The target is a bacterial GrpB family protein.

Target sequence: MLREDQKKWIDHLSDDSKIKIVPFDPSSQEKFEKVKVLIQSKLGNELQIEHRGATSLGISGQDEIDIYIPVPPDEFNKYIKPLTELFGAPRSHYALERARFVTSEAGKHIDVFLINKESVGWIEGLKFENYLKEHLQALEEYRKLKELGDGLSTREYYRRKIEFINDILEKV

Starting minibinder sequence: QTSASDTPESTQEQLDQAEEKFFREELKAFRKRKKKKKKKSPSPDDYDVDDDDDDEKALKSFAAVVFWLAYL

The two are predicted to dock like this:
Amino acid sequence: MLREDQKKWIDHLSDDSKIKIVPFDPSSQEKFEKVKVLIQSKLGNELQIEHRGATSLGISGQDEIDIYIPVPPDEFNKYIKPLTELFGAPRSHYALERARFVTSEAGKHIDVFLINKESVGWIEGLKFENYLKEHLQALEEYRKLKELGDGLSTREYYRRKIEFINDILEKV
Amino acid sequence: QTSASDTPESTQEQLDQAEEKFFREELKAFRKRKKKKKKKSPSPDDYDVDDDDDDEKALKSFAAVVFWLAYL
């Protein structure tokens, strides 16, 4: 089931562009650790830096690694400048809520998200991934959803993905 | 400029653009409703009155929350 706001957002996605799914890259954790060390060298070792998304679950995905830096909202702005110095201007930026930076490591695309740790999005993301880690049948369903995504339009893939995430979040 | 339609970078750009379009549409709709509730006797420089509300809308966490699921 999709909410109306989710339907509106999905309607902006392409029905023509295609999703490409690749096998799990077993070097993902090593690549994550290299970028984490780089971030720590600039921003300090106290920062919470997390490997998230498909490669953190050990499953196939869109050939990317997701890194999240959850921070209190009153500290959010102080990290924008040093992250911009490392990775360039954020590709999206919602004030005090979320900023997406892009880098690569050994040819792998990496998203670095600075995110409000009090946001519903961060909290629900944790619940979703923890549920999958604790319920291997649900994780297998998610793995299959991702593999079946190969060659789907971007719109259809994200429609299926968000429906699955909504279904899981109803159980938590 | 070249665009590569099947890469992670092009997909993420599409997600960002969809988020931005949705956010701008919601903000525009909110501003319309606010102006329809308008103060009766508006001054000639109405947009000075709205600056603080625009800052609150730019921080509206609901729109940002809607789209984060795509990145999981």

Every structure and outcome here comes from computational prediction, and none has been measured in an experiment.

## Candidate 1

Would adopting Pro8→Ala/Glu20→Lys/Phe62→Trp improve the starting binder?

No, it is predicted to be a lateral change. Ala8 largely gives up proline's contacts with target Asp63 and His109, position 20 stays peripheral, and Trp62 meets target Asp5 as phenylalanine does. Binder Leu69 picks up target Ile162, but the starting design stays in place.

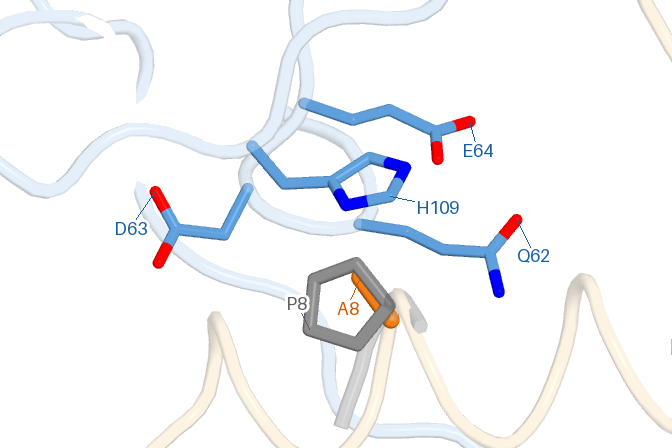
Pro8→Ala beside target Gln62, Asp63, Glu64 and His109, with the old side chain gray, the new one orange and target residues blue. Here and below, any dashes link polar atoms that lie close in one sampled model; some don't hold up in repeat predictions, and the text doesn't count them.

## Candidate 2

Is binding impaired by Lys21→Arg/Ser61→Ala/Leu72→Ile?

No, predicted binding is preserved. Arg21 still lies against target His12, and Ala61 settles against target Glu97. At the binder's tip, Ile72 keeps target Phe128 and adds Glu129, but loses Gly125, Ile165 and a backbone hydrogen bond to Tyr142. Gains and losses may cancel, and the replacements are not kept.

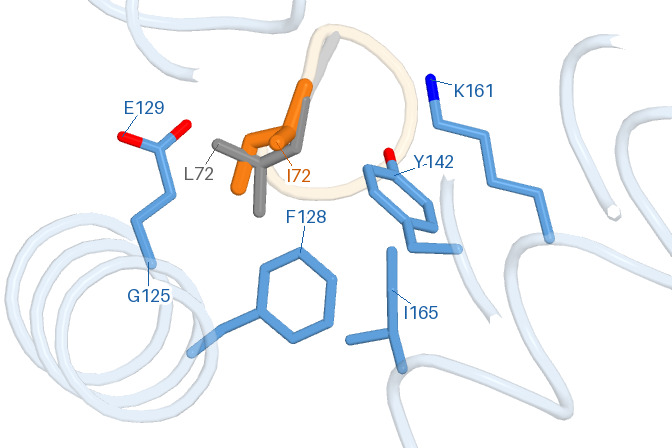
Leu72→Ile among target Gly125, Phe128, Glu129, Tyr142 and Ile165.

## Candidate 3

After Ala70→Leu, does binding go down?

No, it stays level in the prediction. Ala70, in the second helix, touches target Trp9 and Tyr158, and its backbone hydrogen-bonds to target Lys161. Leucine keeps only Trp9. The contacts do not explain why this costs so little, and alanine stays.

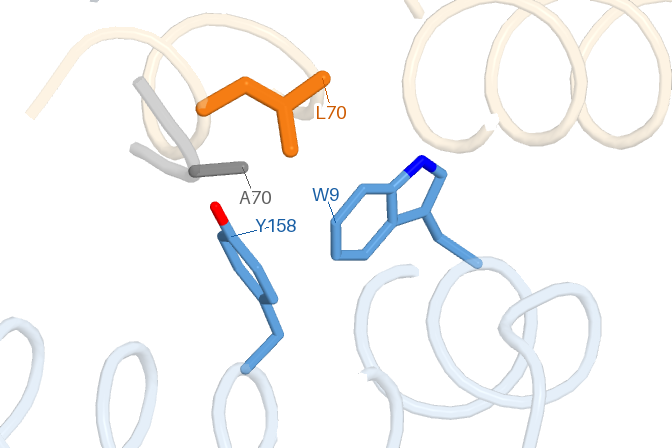
Ala70→Leu with target Trp9 and Tyr158.

## Candidate 4

What is the likely effect of Thr11→Leu/Gln14→Leu/Val66→Lys?

A loss in binding is predicted. Leu11 lets go of target Tyr158. Leu14 has no lasting partner, whereas glutamine touches target Leu13 and Thr154 and hydrogen-bonds to Ser17 and the Ser14 backbone. Lys66 loses valine's contact with target Asp5. Loosening both helices together may be the cause, though no replacement is isolated. All are discarded.

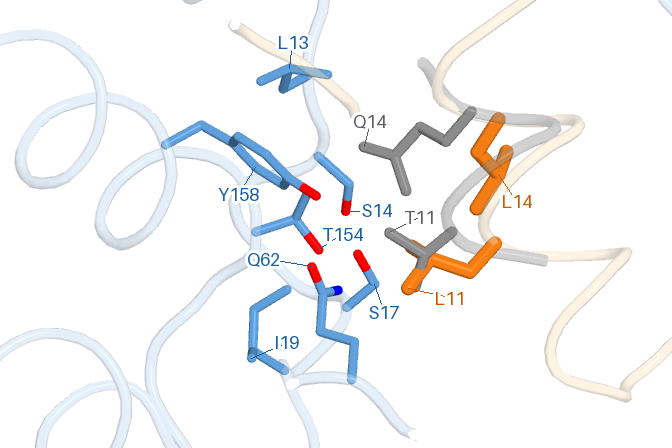
Gln14→Leu and Thr11→Leu near target Leu13, Ser14, Ser17, Thr154 and Tyr158.

## Candidate 5

Does Phe22→His/Ala70→Trp/Tyr71→Met retain, exceed or fall short of the starting design's binding?

It is predicted to retain it. His22 keeps target Asp5 and Lys8 and adds Trp9. Bulky Trp70 leaves alanine's site for target Arg100 and Phe113, while Met71 moves from target Phe113 to Gly53, Tyr68, Trp122 and Gly125. This end of the binder seems able to rearrange without net benefit, and nothing is carried forward.

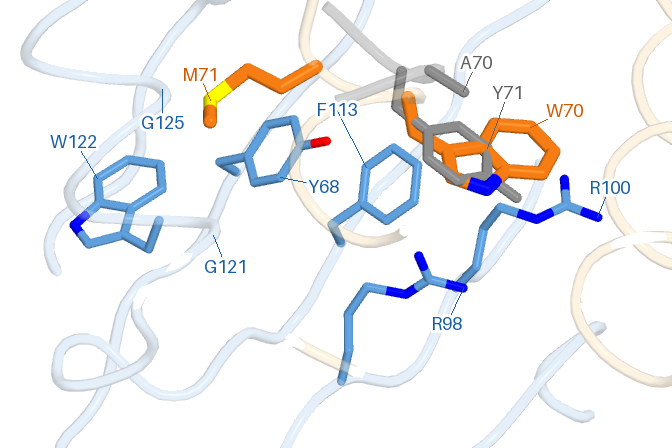
Tyr71→Met and Ala70→Trp among target Tyr68, Arg100, Phe113, Trp122 and Gly125.

## Candidate 6

Does Lys21→Gln/Ala70→Pro/Tyr71→Phe make the binder less effective?

No, it is modelled as about equally effective. Gln21 adds a hydrogen bond to its neighbour, target His12. Pro70 trades alanine's partners for target Tyr68, and Phe71 leaves target Phe113 for Gly125 and a backbone hydrogen bond to Tyr142. Proline may be tolerated because the helix is about to end. The starting design stands.

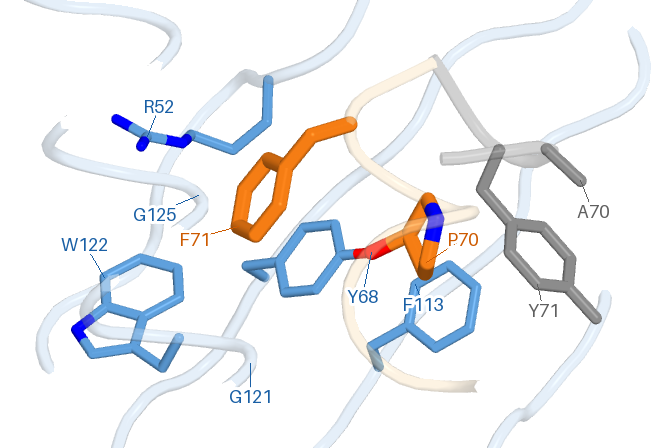
Tyr71→Phe and Ala70→Pro near target Tyr68, Phe113 and Gly125, with the old binder laid onto the new pose.

## Candidate 7

Would switching to Leu15→Ile improve on the best design so far?

No, the computed result is a sideways step. Isoleucine, which branches closer to the first helix's backbone, keeps target Tyr158 but loses Trp9 and Leu13. The remaining hydrophobic contact may suffice, and leucine stays.

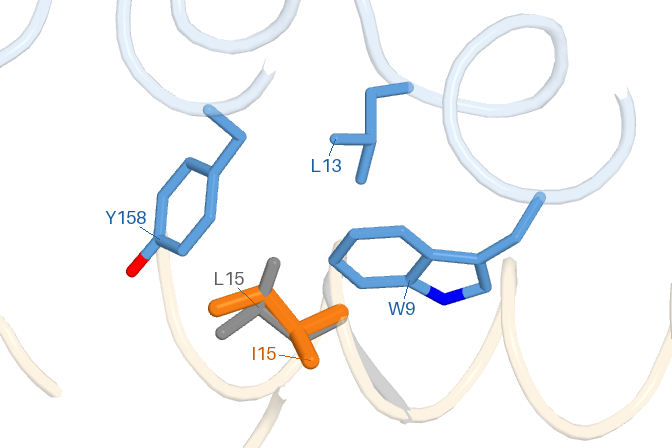
Leu15→Ile with target Trp9, Leu13 and Tyr158.

## Candidate 8

Does Glu19→Asn impair binding?

No, binding is expected to hold. Glu19, in the first helix, hydrogen-bonds to target Tyr94 and forms a salt bridge with Arg98. The shorter, neutral asparagine bonds to target Trp9 instead. New polar contacts elsewhere, including binder Glu13 with target Arg100, may offset the losses. The replacement is not kept.

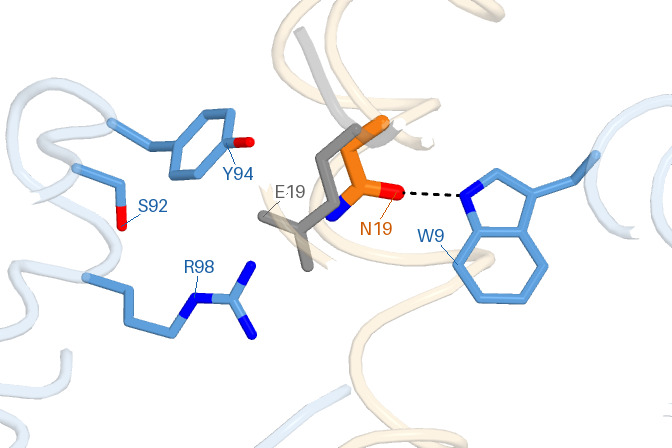
Glu19→Asn among target Trp9, Ser92, Tyr94 and Arg98.

## Candidate 9

Does binding drop after Trp68→Gln?

No, predicted binding goes up instead. Despite its size, this second-helix tryptophan rests only against target Gly121. Glutamine keeps that contact, reaches target Ile115, and hydrogen-bonds to target Tyr68 and Arg98. Its amide can both donate and accept hydrogen bonds, which probably suits this partly polar site better than a large ring. This becomes the best design so far.

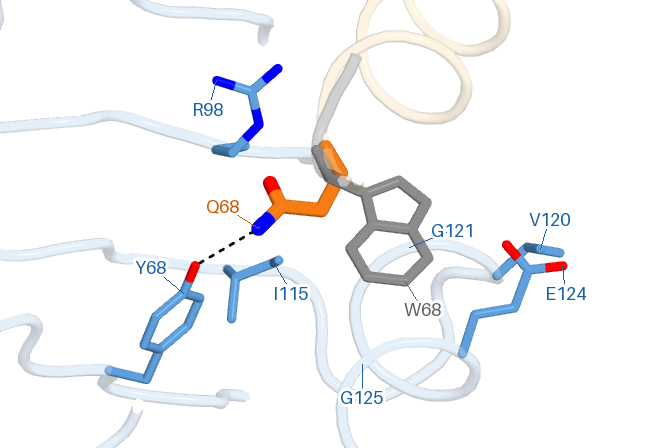
Trp68→Gln among target Tyr68, Arg98, Ile115 and Gly121.

## Candidate 10

What is Ser3→Ala/Phe67→Tyr/Tyr71→Trp likely to do?

It is predicted to weaken binding relative to the Gln68 design. Position 3 has no stable partner either way. Tyr67 loses phenylalanine's contact with target Trp9, and Trp71 loses tyrosine's contacts with target Arg100 and Phe113. The backbone hydrogen bond from binder Ala64 to target Arg98 also goes, suggesting that the larger rings together unsettle the second helix. The replacements are dropped.

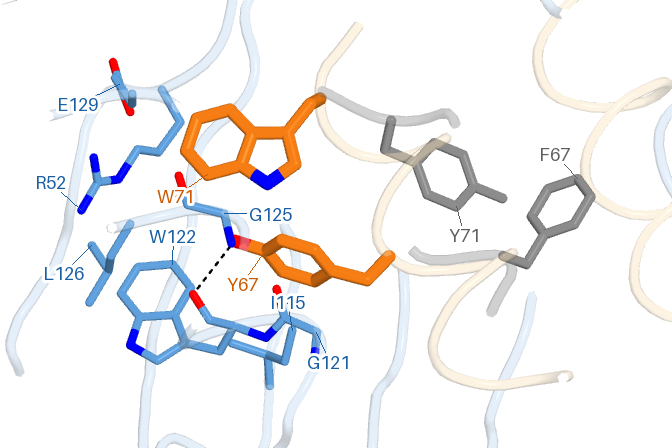
Tyr71→Trp and Phe67→Tyr with target Arg52, Ile115, Trp122 and Gly125.

## Candidate 11

Does Pro8→Val/Glu19→Ser/Phe67→Ser match, exceed or fall short of the best design so far?

It exceeds it in predicted binding. In the Gln68 design, the loop residue Pro8 only grazes the target, whereas Val8 rests against target Asp63, Glu64 and His109. Ser19 exchanges target Tyr94 and Arg98 for a hydrogen bond to Trp9. Ser67 still touches target Trp9 and adds a hydrogen bond to Arg98. Small hydroxyl side chains may fit well here, but the credit belongs to the set, which is carried forward.

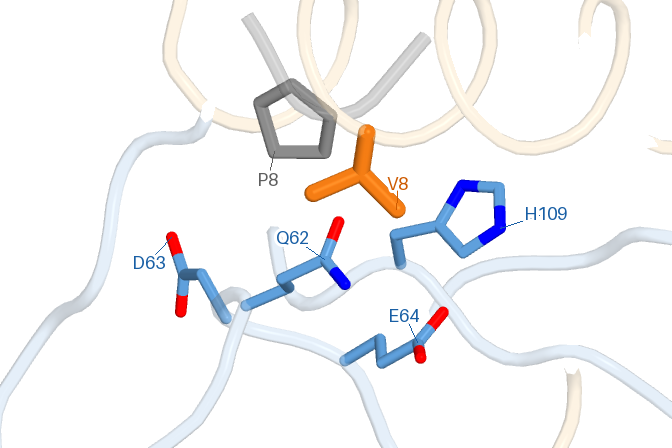
Pro8→Val beside target Gln62, Asp63, Glu64 and His109.

## Candidate 12

Is the binder less effective with Gln12→Asp/Leu15→Met/Ala70→Tyr?

Yes, it is predicted to be far less effective. Gln12, in the first helix, hydrogen-bonds to target Glu64 and Asp111. Aspartate puts a negative charge beside these acids, and repulsion plausibly outweighs its new salt bridge to target Arg100 and hydrogen bond to His109. Met15 keeps leucine's partners, while Tyr70 loses target Tyr158 and Lys161 and may share the blame. None is kept.

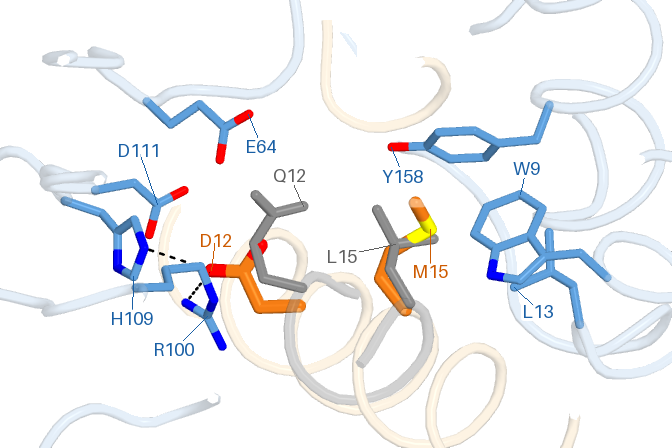
Gln12→Asp and Leu15→Met among target Trp9, Glu64, Arg100, Asp111 and Tyr158.

## Candidate 13

Would taking Thr11→Asp/Gln12→Arg/Lys57→Glu improve the binder?

Yes, an improvement is predicted. Where glutamine offers hydrogen bonds, Arg12 forms salt bridges with target Glu64, Asp66 and Asp111. Asp11 adds hydrogen bonds to target Gln62 and Tyr158, despite sitting near the like-charged Glu64, and position 57 goes from no steady contact to brushing target Ala95. Binder Glu13 also pairs with target Arg91 and Arg100. Charge matching at position 12 is a likely contributor, though not isolated, and the whole set is kept.

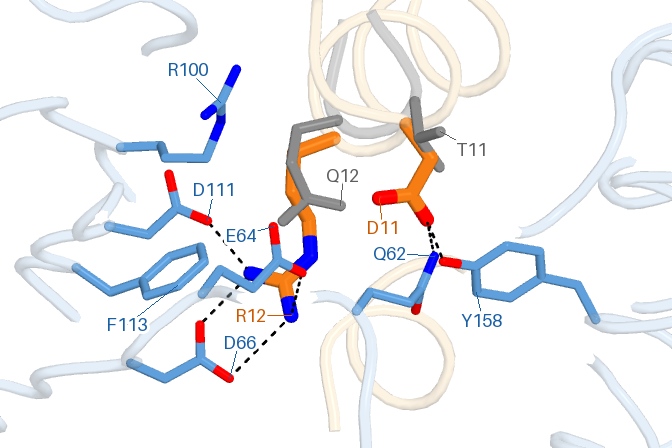
Gln12→Arg and Thr11→Asp among target Gln62, Glu64, Asp66, Asp111 and Tyr158.

## Candidate 14

Is binding harmed by Gln14→Ile/Leu15→Val/Val66→Ile?

No, it is preserved in the prediction. Ile14 gives up the hydrogen bonds to target Ser14 and Ser17, so these appear dispensable here. Val15 keeps target Trp9 and Tyr158. Ile66 keeps target Trp9 and trades Asp5 for Gln6 and Ile162, perhaps compensating. The best design so far is unchanged.

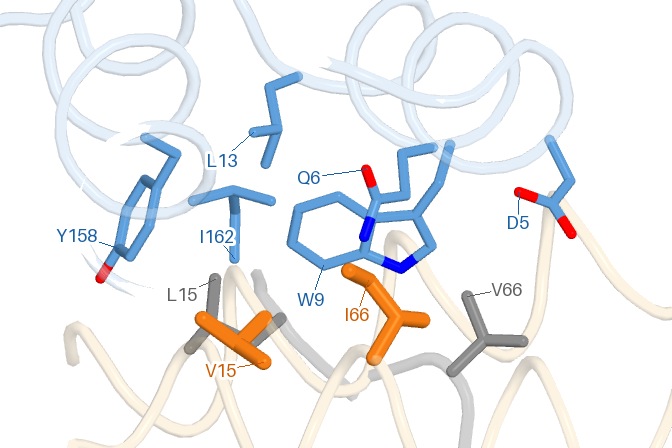
Val66→Ile and Leu15→Val near target Asp5, Gln6, Trp9, Tyr158 and Ile162.

## Candidate 15

With Ser10→Arg/Leu15→Val/Glu26→Phe, does binding go down?

Yes, computed binding goes down. Val15 again keeps leucine's partners, so suspicion falls on the other replacements. Phe26 cannot make glutamate's salt bridge to target Lys8, and Arg10 loses serine's faint contact with target Glu64 and His109. Binder Gln68 also slips off target Ile115. The lost salt bridge is one plausible cause, and the set is discarded.

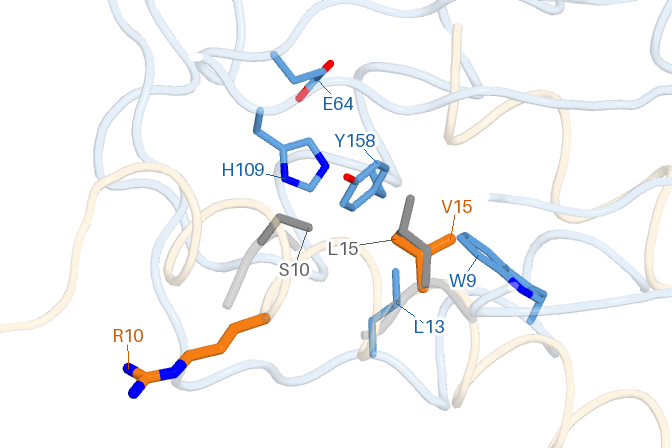
Leu15→Val and Ser10→Arg with target Trp9, Leu13, Glu64, His109 and Tyr158.

## Candidate 16

What effect should we expect from Arg12→Ser/Lys60→Leu/Gln68→Leu?

A large loss in binding is predicted. Ser12 hydrogen-bonds to target Glu64 and Asp111 but cannot form arginine's salt bridges. Leu68 has no amide for target Tyr68 and Arg98 and finds no lasting contact, while Leu60 loses only a glancing touch on target Tyr94. Positions 12 and 68 probably account for the damage, in unknown shares. Nothing is kept.

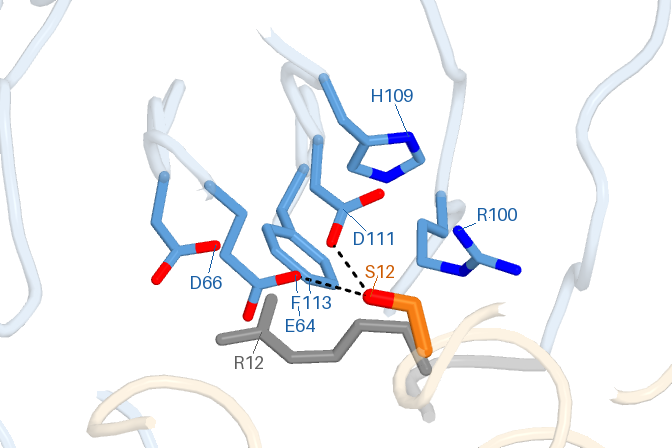
Arg12→Ser among target Glu64, Asp66, Arg100 and Asp111.

## Candidate 17

Does Gln1→Ser retain, exceed or fall short of the binding of the best design so far?

It retains it, as modelled. Neither side chain at the binder's N-terminus holds on to the target, which probably explains the indifference. Glutamine stays.

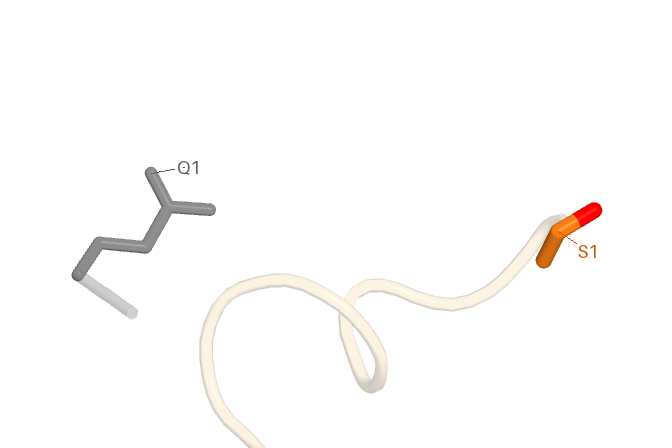
Gln1→Ser, with the old binder laid onto the new pose and no target residue close enough to draw.

## Candidate 18

Does Lys21→Gly leave the binder less effective?

No, it is predicted to be about as effective. Lysine lies against target His12, which glycine scarcely reaches, so that contact seems to matter little. Meanwhile binder Glu9 takes over from Glu13 in pairing with target Arg91 and Arg100. The replacement is not adopted.

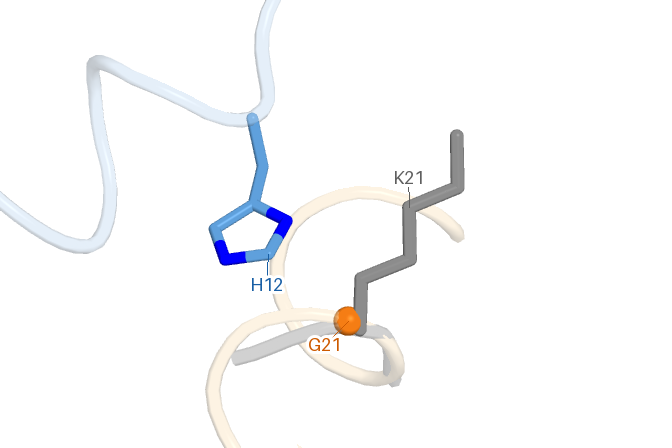
Lys21→Gly beside target His12.

## What this target wants

The best design overall is candidate 13, which carries Pro8→Val/Thr11→Asp/Gln12→Arg/Glu19→Ser/Lys57→Glu/Phe67→Ser/Trp68→Gln. It is predicted to bind far better than the start, with a confidently modelled interface.

Final sequence: QTSASDTVESDREQLDQASEKFFREELKAFRKRKKKKKKKSPSPDDYDVDDDDDDEEALKSFAAVVSQLAYL

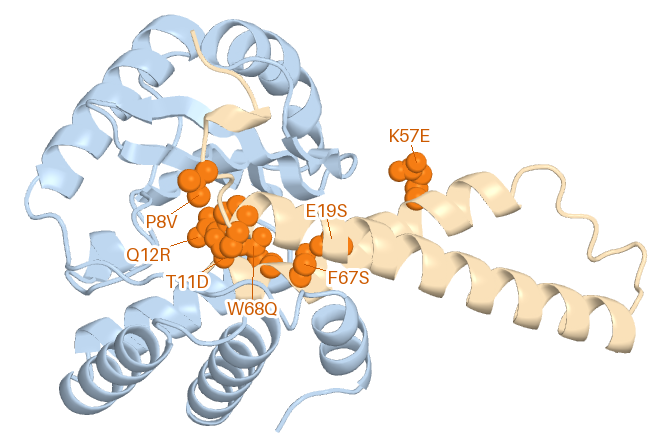
The final complex, with the target pale blue, the binder pale orange and side chains that differ from the start as orange spheres.

The predictions favor polar side chains matched to their surroundings. The clearest case is glutamine at binder position 68, bonding to target Tyr68 and Arg98, the only gain traced to a single replacement. Evidence from combined replacements favors arginine at 12 against target Glu64, Asp66 and Asp111, aspartate at 11 for target Gln62 and Tyr158, and serines at 19 and 67 beside target Trp9. Val8 and Glu57 accompany these gains but have no firm contacts in the final model.

Around them, the favored design places nonpolar side chains at binder positions 15, 18, 22, 66 and 70 against target Trp9, leucines at 69 and 72 against target Ile165, and tyrosine at 71 against target Phe113. Binder acids at 13 and 16 meet target Arg100, and another at 26 meets target Lys8. Binder positions 1 and 21 tolerate change, and 15 accepts other branched hydrophobic residues.

The predictions disfavor combinations that put an acid at binder position 12, remove Arg12 and Gln68 together, or enlarge the rings at both 67 and 71. They also disfavor leucines at 11 and 14 alongside lysine at 66, and the set that puts arginine at 10 while removing the acid at 26.